# Substitutions in a minibinder against an isochorismatase-like protein

The target was an isochorismatase-like domain-containing protein from a Thermoplasmata archaeon.

Target sequence: MVEIQESSFGSITVRGRRYNHDVWILADGSVEERKGGYHMFLEAEVQTLIKKGTEVIVVGTGTSGCVEIDPSAEQLARARGIEIVCDITPRAVEEYNRLTSKGKKVAAAFHVTC

Starting binder sequence: SSSALDELVRLIARLAGPEAGEWVRDNLGGLSEAAVRDILNVAIALHRGRISRREAARRMDRIREKYAEEMAGLRKQVLYDIVPMIPPQ

This is the structural model for those sequences.
Amino acid sequence: MVEIQESSFGSITVRGRRYNHDVWILADGSVEERKGGYHMFLEAEVQTLIKKGTEVIVVGTGTSGCVEIDPSAEQLARARGIEIVCDITPRAVEEYNRLTSKGKKVAAAFHVTC
Amino acid sequence: SSSALDELVRLIARLAGPEAGEWVRDNLGGLSEAAVRDILNVAIALHRGRISRREAARRMDRIREKYAEEMAGLRKQVLYDIVPMIPPQ
Repeated sequence: MVEIQESSFGSITVRGRRYNHDVWILADGSVEERKGGYHMFLEAEVQTLIKKGTEVIVVGTGTSGCVEIDPSAEQLARARGIEIVCDITPRAVEEYNRLTSKGKKVAAAFHVTC
Repeated sequence: SSSALDELVRLIARLAGPEAGEWVRDNLGGLSEAAVRDILNVAIALHRGRISRREAARRMDRIREKYAEEMAGLRKQVLYDIVPMIPPQ
């Protein structure tokens, strides 16, 4: 009963649907294509992800951790009392599933390549 | 093989692992030889330290514009994802 079944290089499977691109997962569970900063997690992404009562934002930085968190994104999340949890995507998937299983309102951004 | 695609796949597989090389083949396999050769030249220049990652990304933008018709179905992020596969040295 996990929300994310698997991630592999270039793809991620959320609630049984495979996406072959980066995704945002909003706190209500809806999945959107992640667009914007190449390998920088942006303040604008936090503005999208804090909607719907978000308590935690999980950021999957890719299989080799190529995504960096923009300081302005961290600053905005902190100002709103929202924790950003980041790790390489395989581990971030595990953390996302753990947090959602505990009933947390979790939003996410997953980079699915390096 | 000696095609631009084969050269790019081999370079990426060596630098970022075989799964990254396969991903490149899967996503760029439908492009013309000329388009892939331009992408390969960016990758080589970046690998040799002749250009920065920022300049490589700008060159990927210009390649997308130059080959816009054949790249219409290719997500913009695909070309940008290649850049970090190449170590900054």

All complexes were modeled, so the structures and binding outcomes were predictions rather than measurements.

## 1. p.Asp81Tyr

The predicted interaction between the target and the p.Asp81Tyr variant suffered badly. In the starting binder, Asp81 of helix 6 hydrogen-bonded to target His39 and Thr113 and rested against the latter. With tyrosine, the binder could not be placed reliably, suggesting that a bulky ring could not stand in for the compact carboxylate. The starting sequence remained the working design.

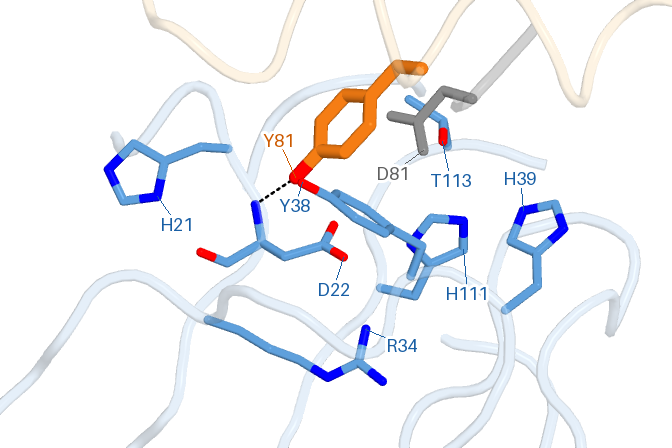
The p.Asp81Tyr site, with the old side chain gray, the new one orange, and target residues including His39, His111 and Thr113 blue. Dashes in these pictures mark polar contacts in a single prediction; the text follows the consensus of the predictions, so the two can differ.

## 2. p.Asp81Ser

Carrying p.Asp81Ser, the binder was predicted to be far weaker than the working design, and the substitution was dropped. Again no dependable binding arrangement emerged. Serine is small, so bulk alone could not explain both losses. Its short, neutral side chain probably could not reproduce aspartate's bonds to target His39 and Thr113.

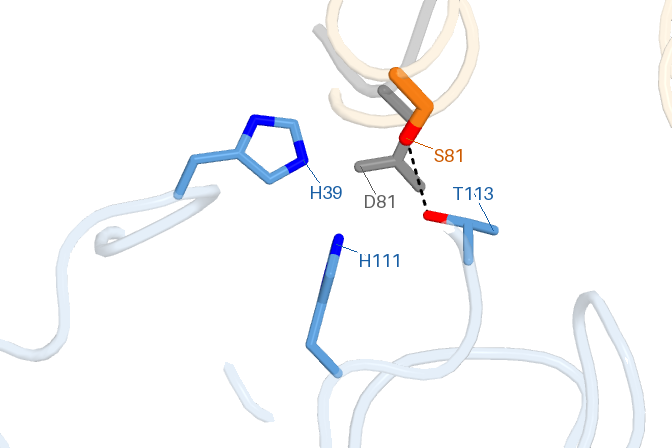
The p.Asp81Ser site beside target His39, His111 and Thr113.

## 3. p.Asp26Arg

Checked in silico, p.Asp26Arg looked like an upgrade and entered the working design. Binder Asp26, in helix 2, had made no lasting contact with the target, whereas arginine just grazed target Phe9. Its longer reach or positive charge may have suited the aromatic ring, although so faint a contact offered only a tentative explanation.

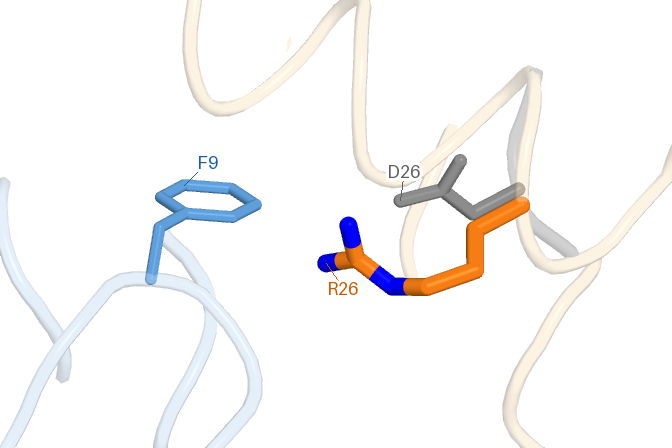
The p.Asp26Arg site with target Phe9.

## 4. p.Met71Phe

The p.Met71Phe substitution was expected to leave the binder much less able to bind the target, and it was not kept. Neither side chain at this helix 5 position touched the target consistently, so the contacts did not explain the loss. The rigid ring may have disturbed the binder's own packing.

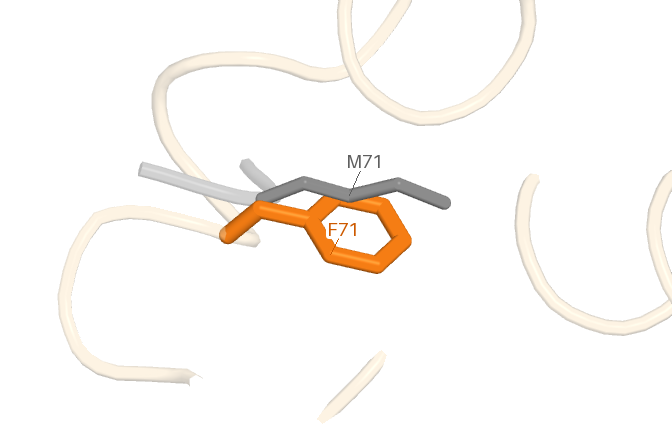
The p.Met71Phe site, with no target residue close enough to be drawn.

## 5. p.Arg26Gln

The modeled interaction with the target suffered under p.Arg26Gln. Glutamine, shorter and uncharged, lost the light touch that arginine had made on target Phe9. This supported the idea that reach or positive charge helped here, and the working design kept Arg26.

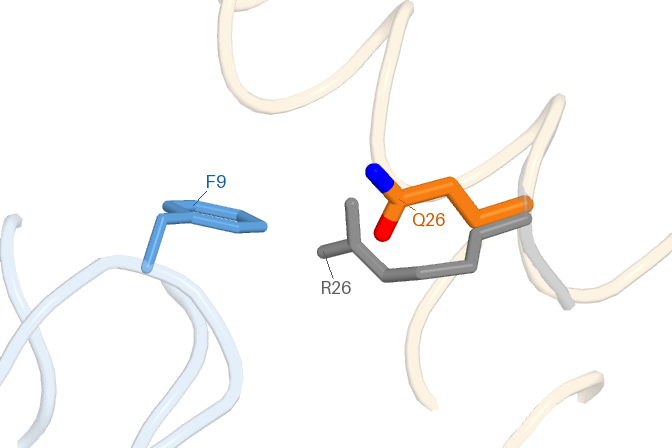
The p.Arg26Gln site with target Phe9.

## 6. p.Gln77Asp/p.Pro84Arg

With p.Gln77Asp/p.Pro84Arg, the binder was predicted to be weaker than the working design, and neither helix 6 substitution was retained. Binder Asp77 lay against target Tyr38 as glutamine had, but brought a negative charge close to target Asp22. Binder Arg84 preserved proline's contacts with target His39, Cys66 and Cys114, adding a hydrogen bond to the Cys66 backbone and a salt bridge to target Glu68. Charge repulsion may have outweighed these additions, but the effects of the two substitutions could not be separated.

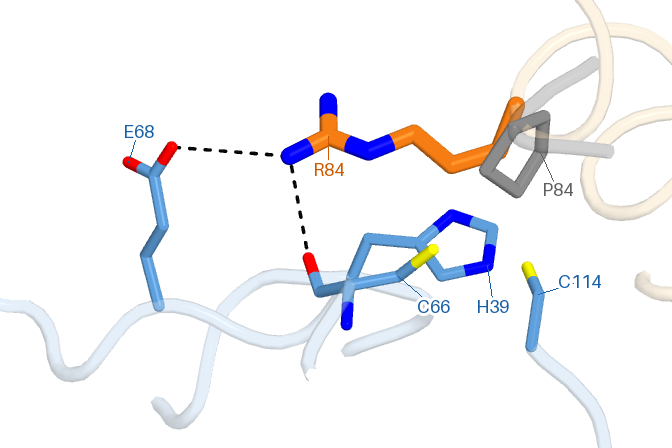
The p.Pro84Arg site with target His39, Cys66, Glu68 and Cys114.

## 7. p.Met85Glu

In silico, p.Met85Glu looked like a severe downgrade and was set aside. Binder Met85, in helix 6, had nestled against target Phe9 and Cys114, while the variant had no convincing bound position. Burying a carboxylate against such nonpolar groups would probably have cost it favorable contact with water while offering little in return.

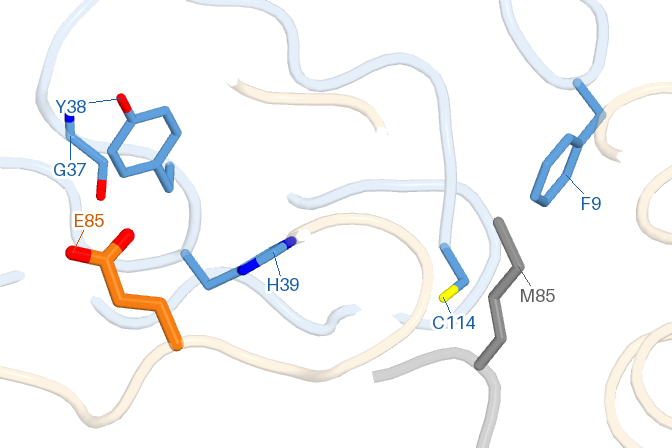
The p.Met85Glu variant laid onto the earlier design's pose, with target residues including Phe9, His39 and Cys114.

## 8. p.Arg75Lys/p.Met85Lys

The p.Arg75Lys/p.Met85Lys pair was expected to leave the binder far less able to bind, so the working design stood. Binder Arg75, in a loop, had leaned on target His21 and Glu33, and binder Met85 on target Phe9 and Cys114. With both lysines, the complex became uncertain. A charge at position 85 was again a plausible cause, though losing arginine's broad guanidinium group could also have mattered.

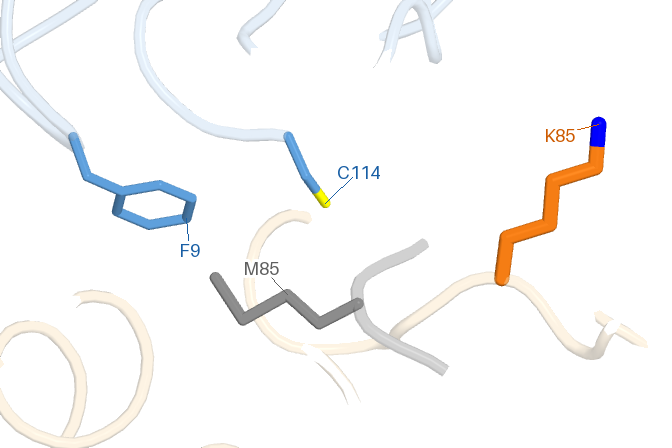
The p.Met85Lys substitution laid onto the earlier design's pose, with target Phe9 and Cys114.

## 9. p.Tyr80Glu

The computed interaction between the target and the p.Tyr80Glu variant was essentially unaffected. Glutamate at this helix 6 position lay against target Tyr38, as tyrosine had. Meanwhile, binder Gln77 gained contact with target Asp22, including a hydrogen bond to its backbone, which may have offset the loss of the ring. With no clear gain, the working design kept Tyr80.

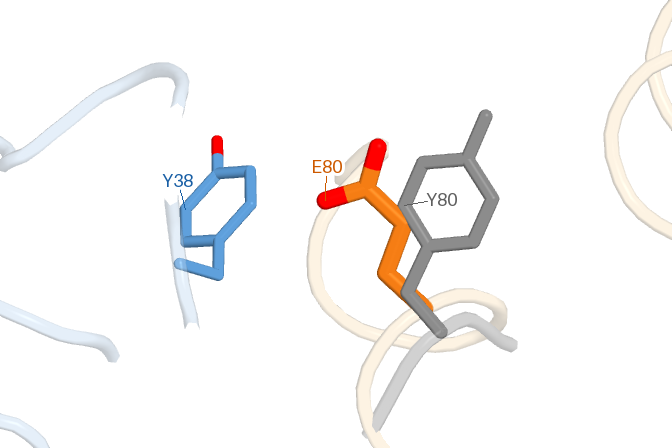
The p.Tyr80Glu site with target Tyr38.

## 10. p.Asp81Gln

Bearing p.Asp81Gln, the binder was predicted to be much weaker than the working design, which stayed unchanged. Although glutamine can form hydrogen bonds, the variant yielded no trustworthy complex. The bonds to target His39 and Thr113 seemed to depend on aspartate's shorter length, its negative charge, or both.

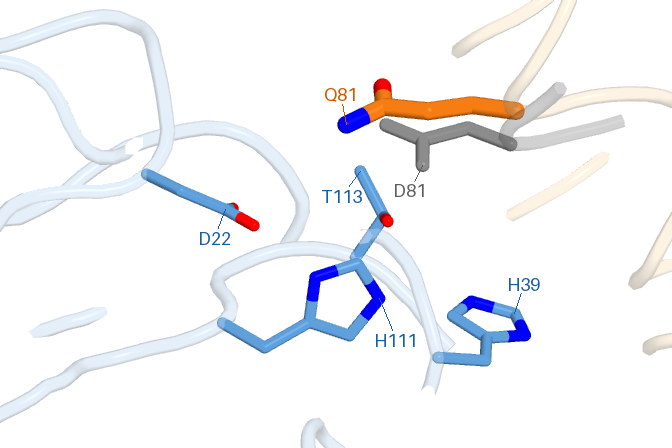
The p.Asp81Gln site with target Asp22, His39, His111 and Thr113.

## 11. p.Met85Pro

When modeled, p.Met85Pro looked like a major downgrade and was discarded. The binder no longer settled clearly on the target. Proline carries no charge, but it probably lacked methionine's reach toward target Phe9 and Cys114, and its constrained backbone may have distorted the end of helix 6.

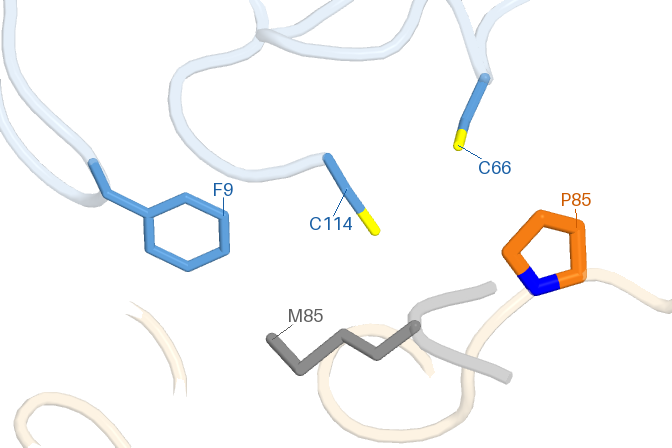
The p.Met85Pro variant laid onto the earlier design's pose, with target Phe9, Cys66 and Cys114.

## 12. p.Asp81Tyr

Made this time in a binder carrying Arg26, p.Asp81Tyr was expected to leave it much less able to bind the target. As in step 1, replacing the aspartate that bonded to target His39 and Thr113 left the binder's placement in doubt. The gain in helix 2 evidently could not compensate, and the working design kept Asp81.

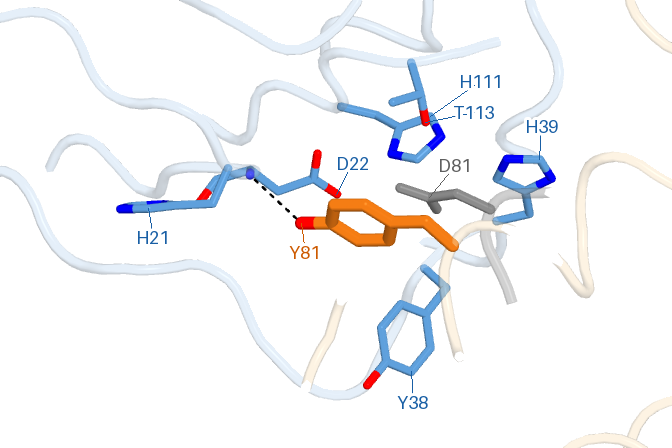
The p.Asp81Tyr site with target residues including Tyr38, His39, His111 and Thr113.

## 13. p.Pro84Thr

The predicted interaction between the target and the p.Pro84Thr variant suffered, and threonine was not adopted. It maintained proline's contacts with target His39, Cys66 and Cys114 and added a hydrogen bond to His39. A ring may have fitted this surface better than a small polar side chain. An extra hydrogen bond need not help, since its partners must first give up bonds to water.

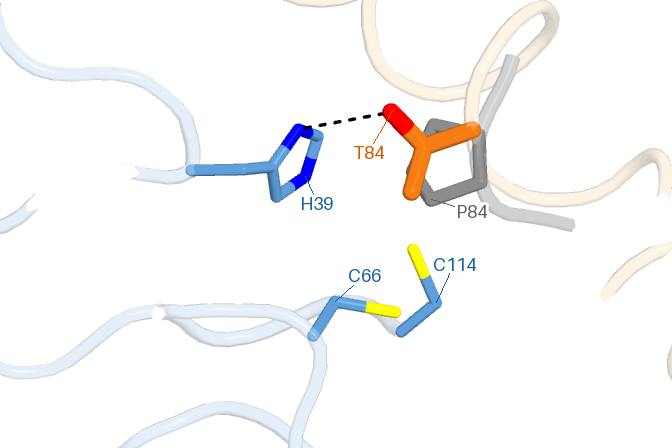
The p.Pro84Thr site with target His39, Cys66 and Cys114.

## 14. p.Ala20Leu

Carrying p.Ala20Leu, the binder was computed to be far weaker than the working design, so alanine stayed. Binder Ala20, in helix 2, had sat against target Phe9, and leucine gave no reliable bound arrangement. Both residues are nonpolar, which pointed to size: there was probably room for a methyl group and little more.

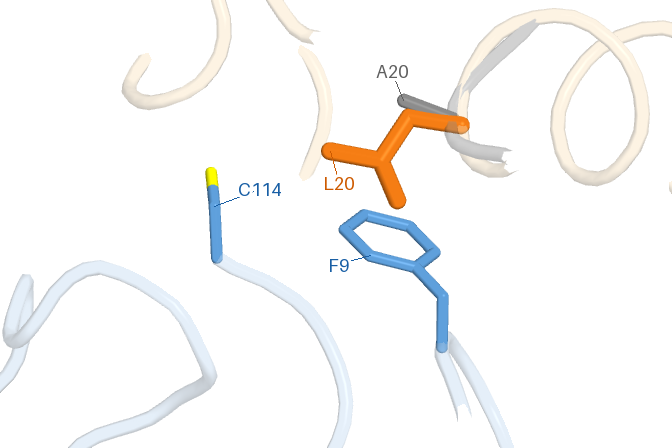
The p.Ala20Leu variant laid onto the earlier design's pose, with target Phe9 and Cys114.

## 15. p.Ala57Val/p.Ile86Val

Checked in silico, p.Ala57Val/p.Ile86Val looked like an upgrade, and both substitutions joined the working design. Binder position 57 lay in helix 4 and position 86 in a loop, and neither engaged the target persistently before or after. The contacts therefore did not explain the gain, and neither valine could be credited alone.

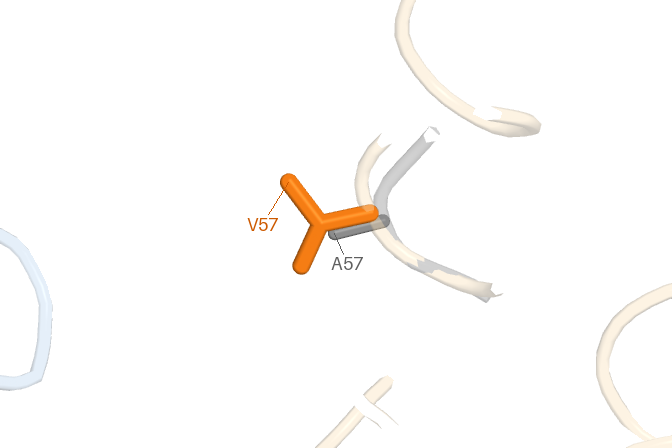
The p.Ala57Val site, with no target residue near enough to be drawn.

## 16. p.Tyr80Gln

The p.Tyr80Gln substitution was predicted to leave the binder far less able to bind, and it was not carried forward. Glutamine still touched target Tyr38, as tyrosine and the tolerated glutamate had, so that contact did not account for the result. Charge might have distinguished glutamate from glutamine, but the working design had also changed since step 9.

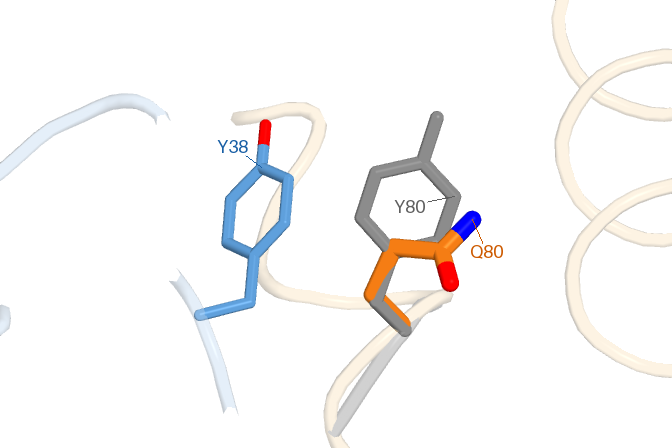
The p.Tyr80Gln site with target Tyr38.

## 17. p.Trp23Leu/p.Arg26Val

The modeled interaction suffered greatly with p.Trp23Leu/p.Arg26Val, and both were dropped. In binder helix 2, Trp23 had pressed against target Phe9 and Thr113, while Arg26 had brushed that phenylalanine. The variant could not be positioned with any certainty. Losing the broad indole surface was a likely contributor, but this step also removed a previously helpful arginine, so the cause was not isolated.

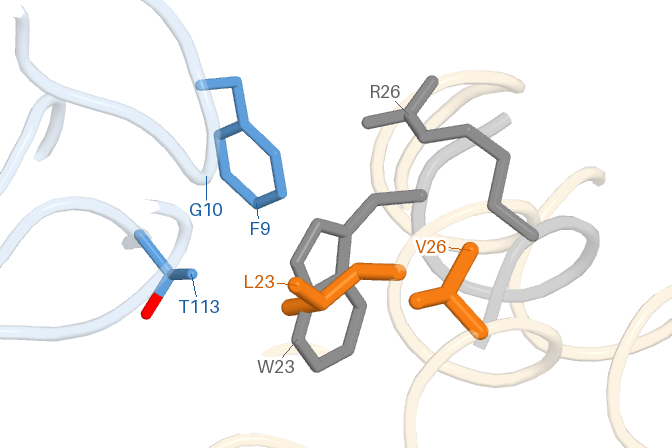
The p.Trp23Leu/p.Arg26Val sites with target Phe9, Gly10 and Thr113.

## 18. p.Pro84Tyr

With p.Pro84Tyr, the binder was predicted to be stronger than the working design, and the substitution was kept. Tyrosine retained proline's contacts with target His39 and Cys66 but not Cys114. Elsewhere, binder Arg75 gained packing against target Glu33. The aromatic ring may have offered His39 and Cys66 a broader surface, or shifted the binder into a better fit.

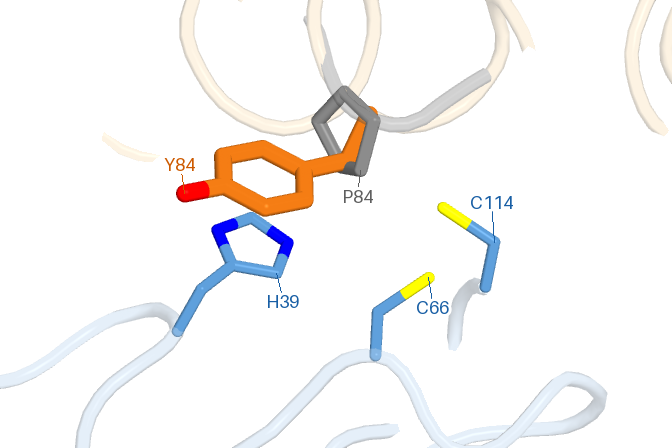
The p.Pro84Tyr site with target His39, Cys66 and Cys114.

## The final design

The best design carried p.Asp26Arg/p.Ala57Val/p.Pro84Tyr/p.Ile86Val. It was predicted to bind far better than the starting sequence, and its interface was modeled with confidence.

Final binder sequence: SSSALDELVRLIARLAGPEAGEWVRRNLGGLSEAAVRDILNVAIALHRGRISRREAVRRMDRIREKYAEEMAGLRKQVLYDIVYMVPPQ

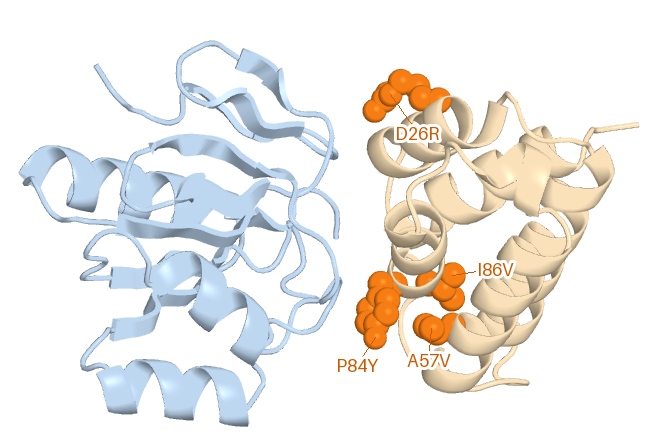
The whole final complex, with the target pale blue, the binder pale orange, and side chains that differ from the start as orange spheres.

## What the target wanted from a binder

The predictions favored aspartate at binder position 81, hydrogen-bonded to target His39 and Thr113. Around target Phe9, they favored a small Ala20, a long nonpolar Met85, Arg26 at the margin and, on less direct evidence, the large ring of Trp23 on the binder. Tyrosine did best at binder position 84, facing target His39 and Cys66. Binder Tyr80 lay against target Tyr38, where glutamate was tolerated but glutamine was not.

In the final model, binder Arg75 formed a salt bridge with target Glu33, and binder Gln77 hydrogen-bonded to target Asp22, although neither position was varied alone. Away from the interface, binder Val57 and Val86 were favored as a pair.

The predictions argued against replacing binder Asp81, enlarging Ala20, or placing a charge or proline at position 85, threonine at 84 or phenylalanine at 71. More tentatively, they also disfavored bringing a negative charge close to target Asp22.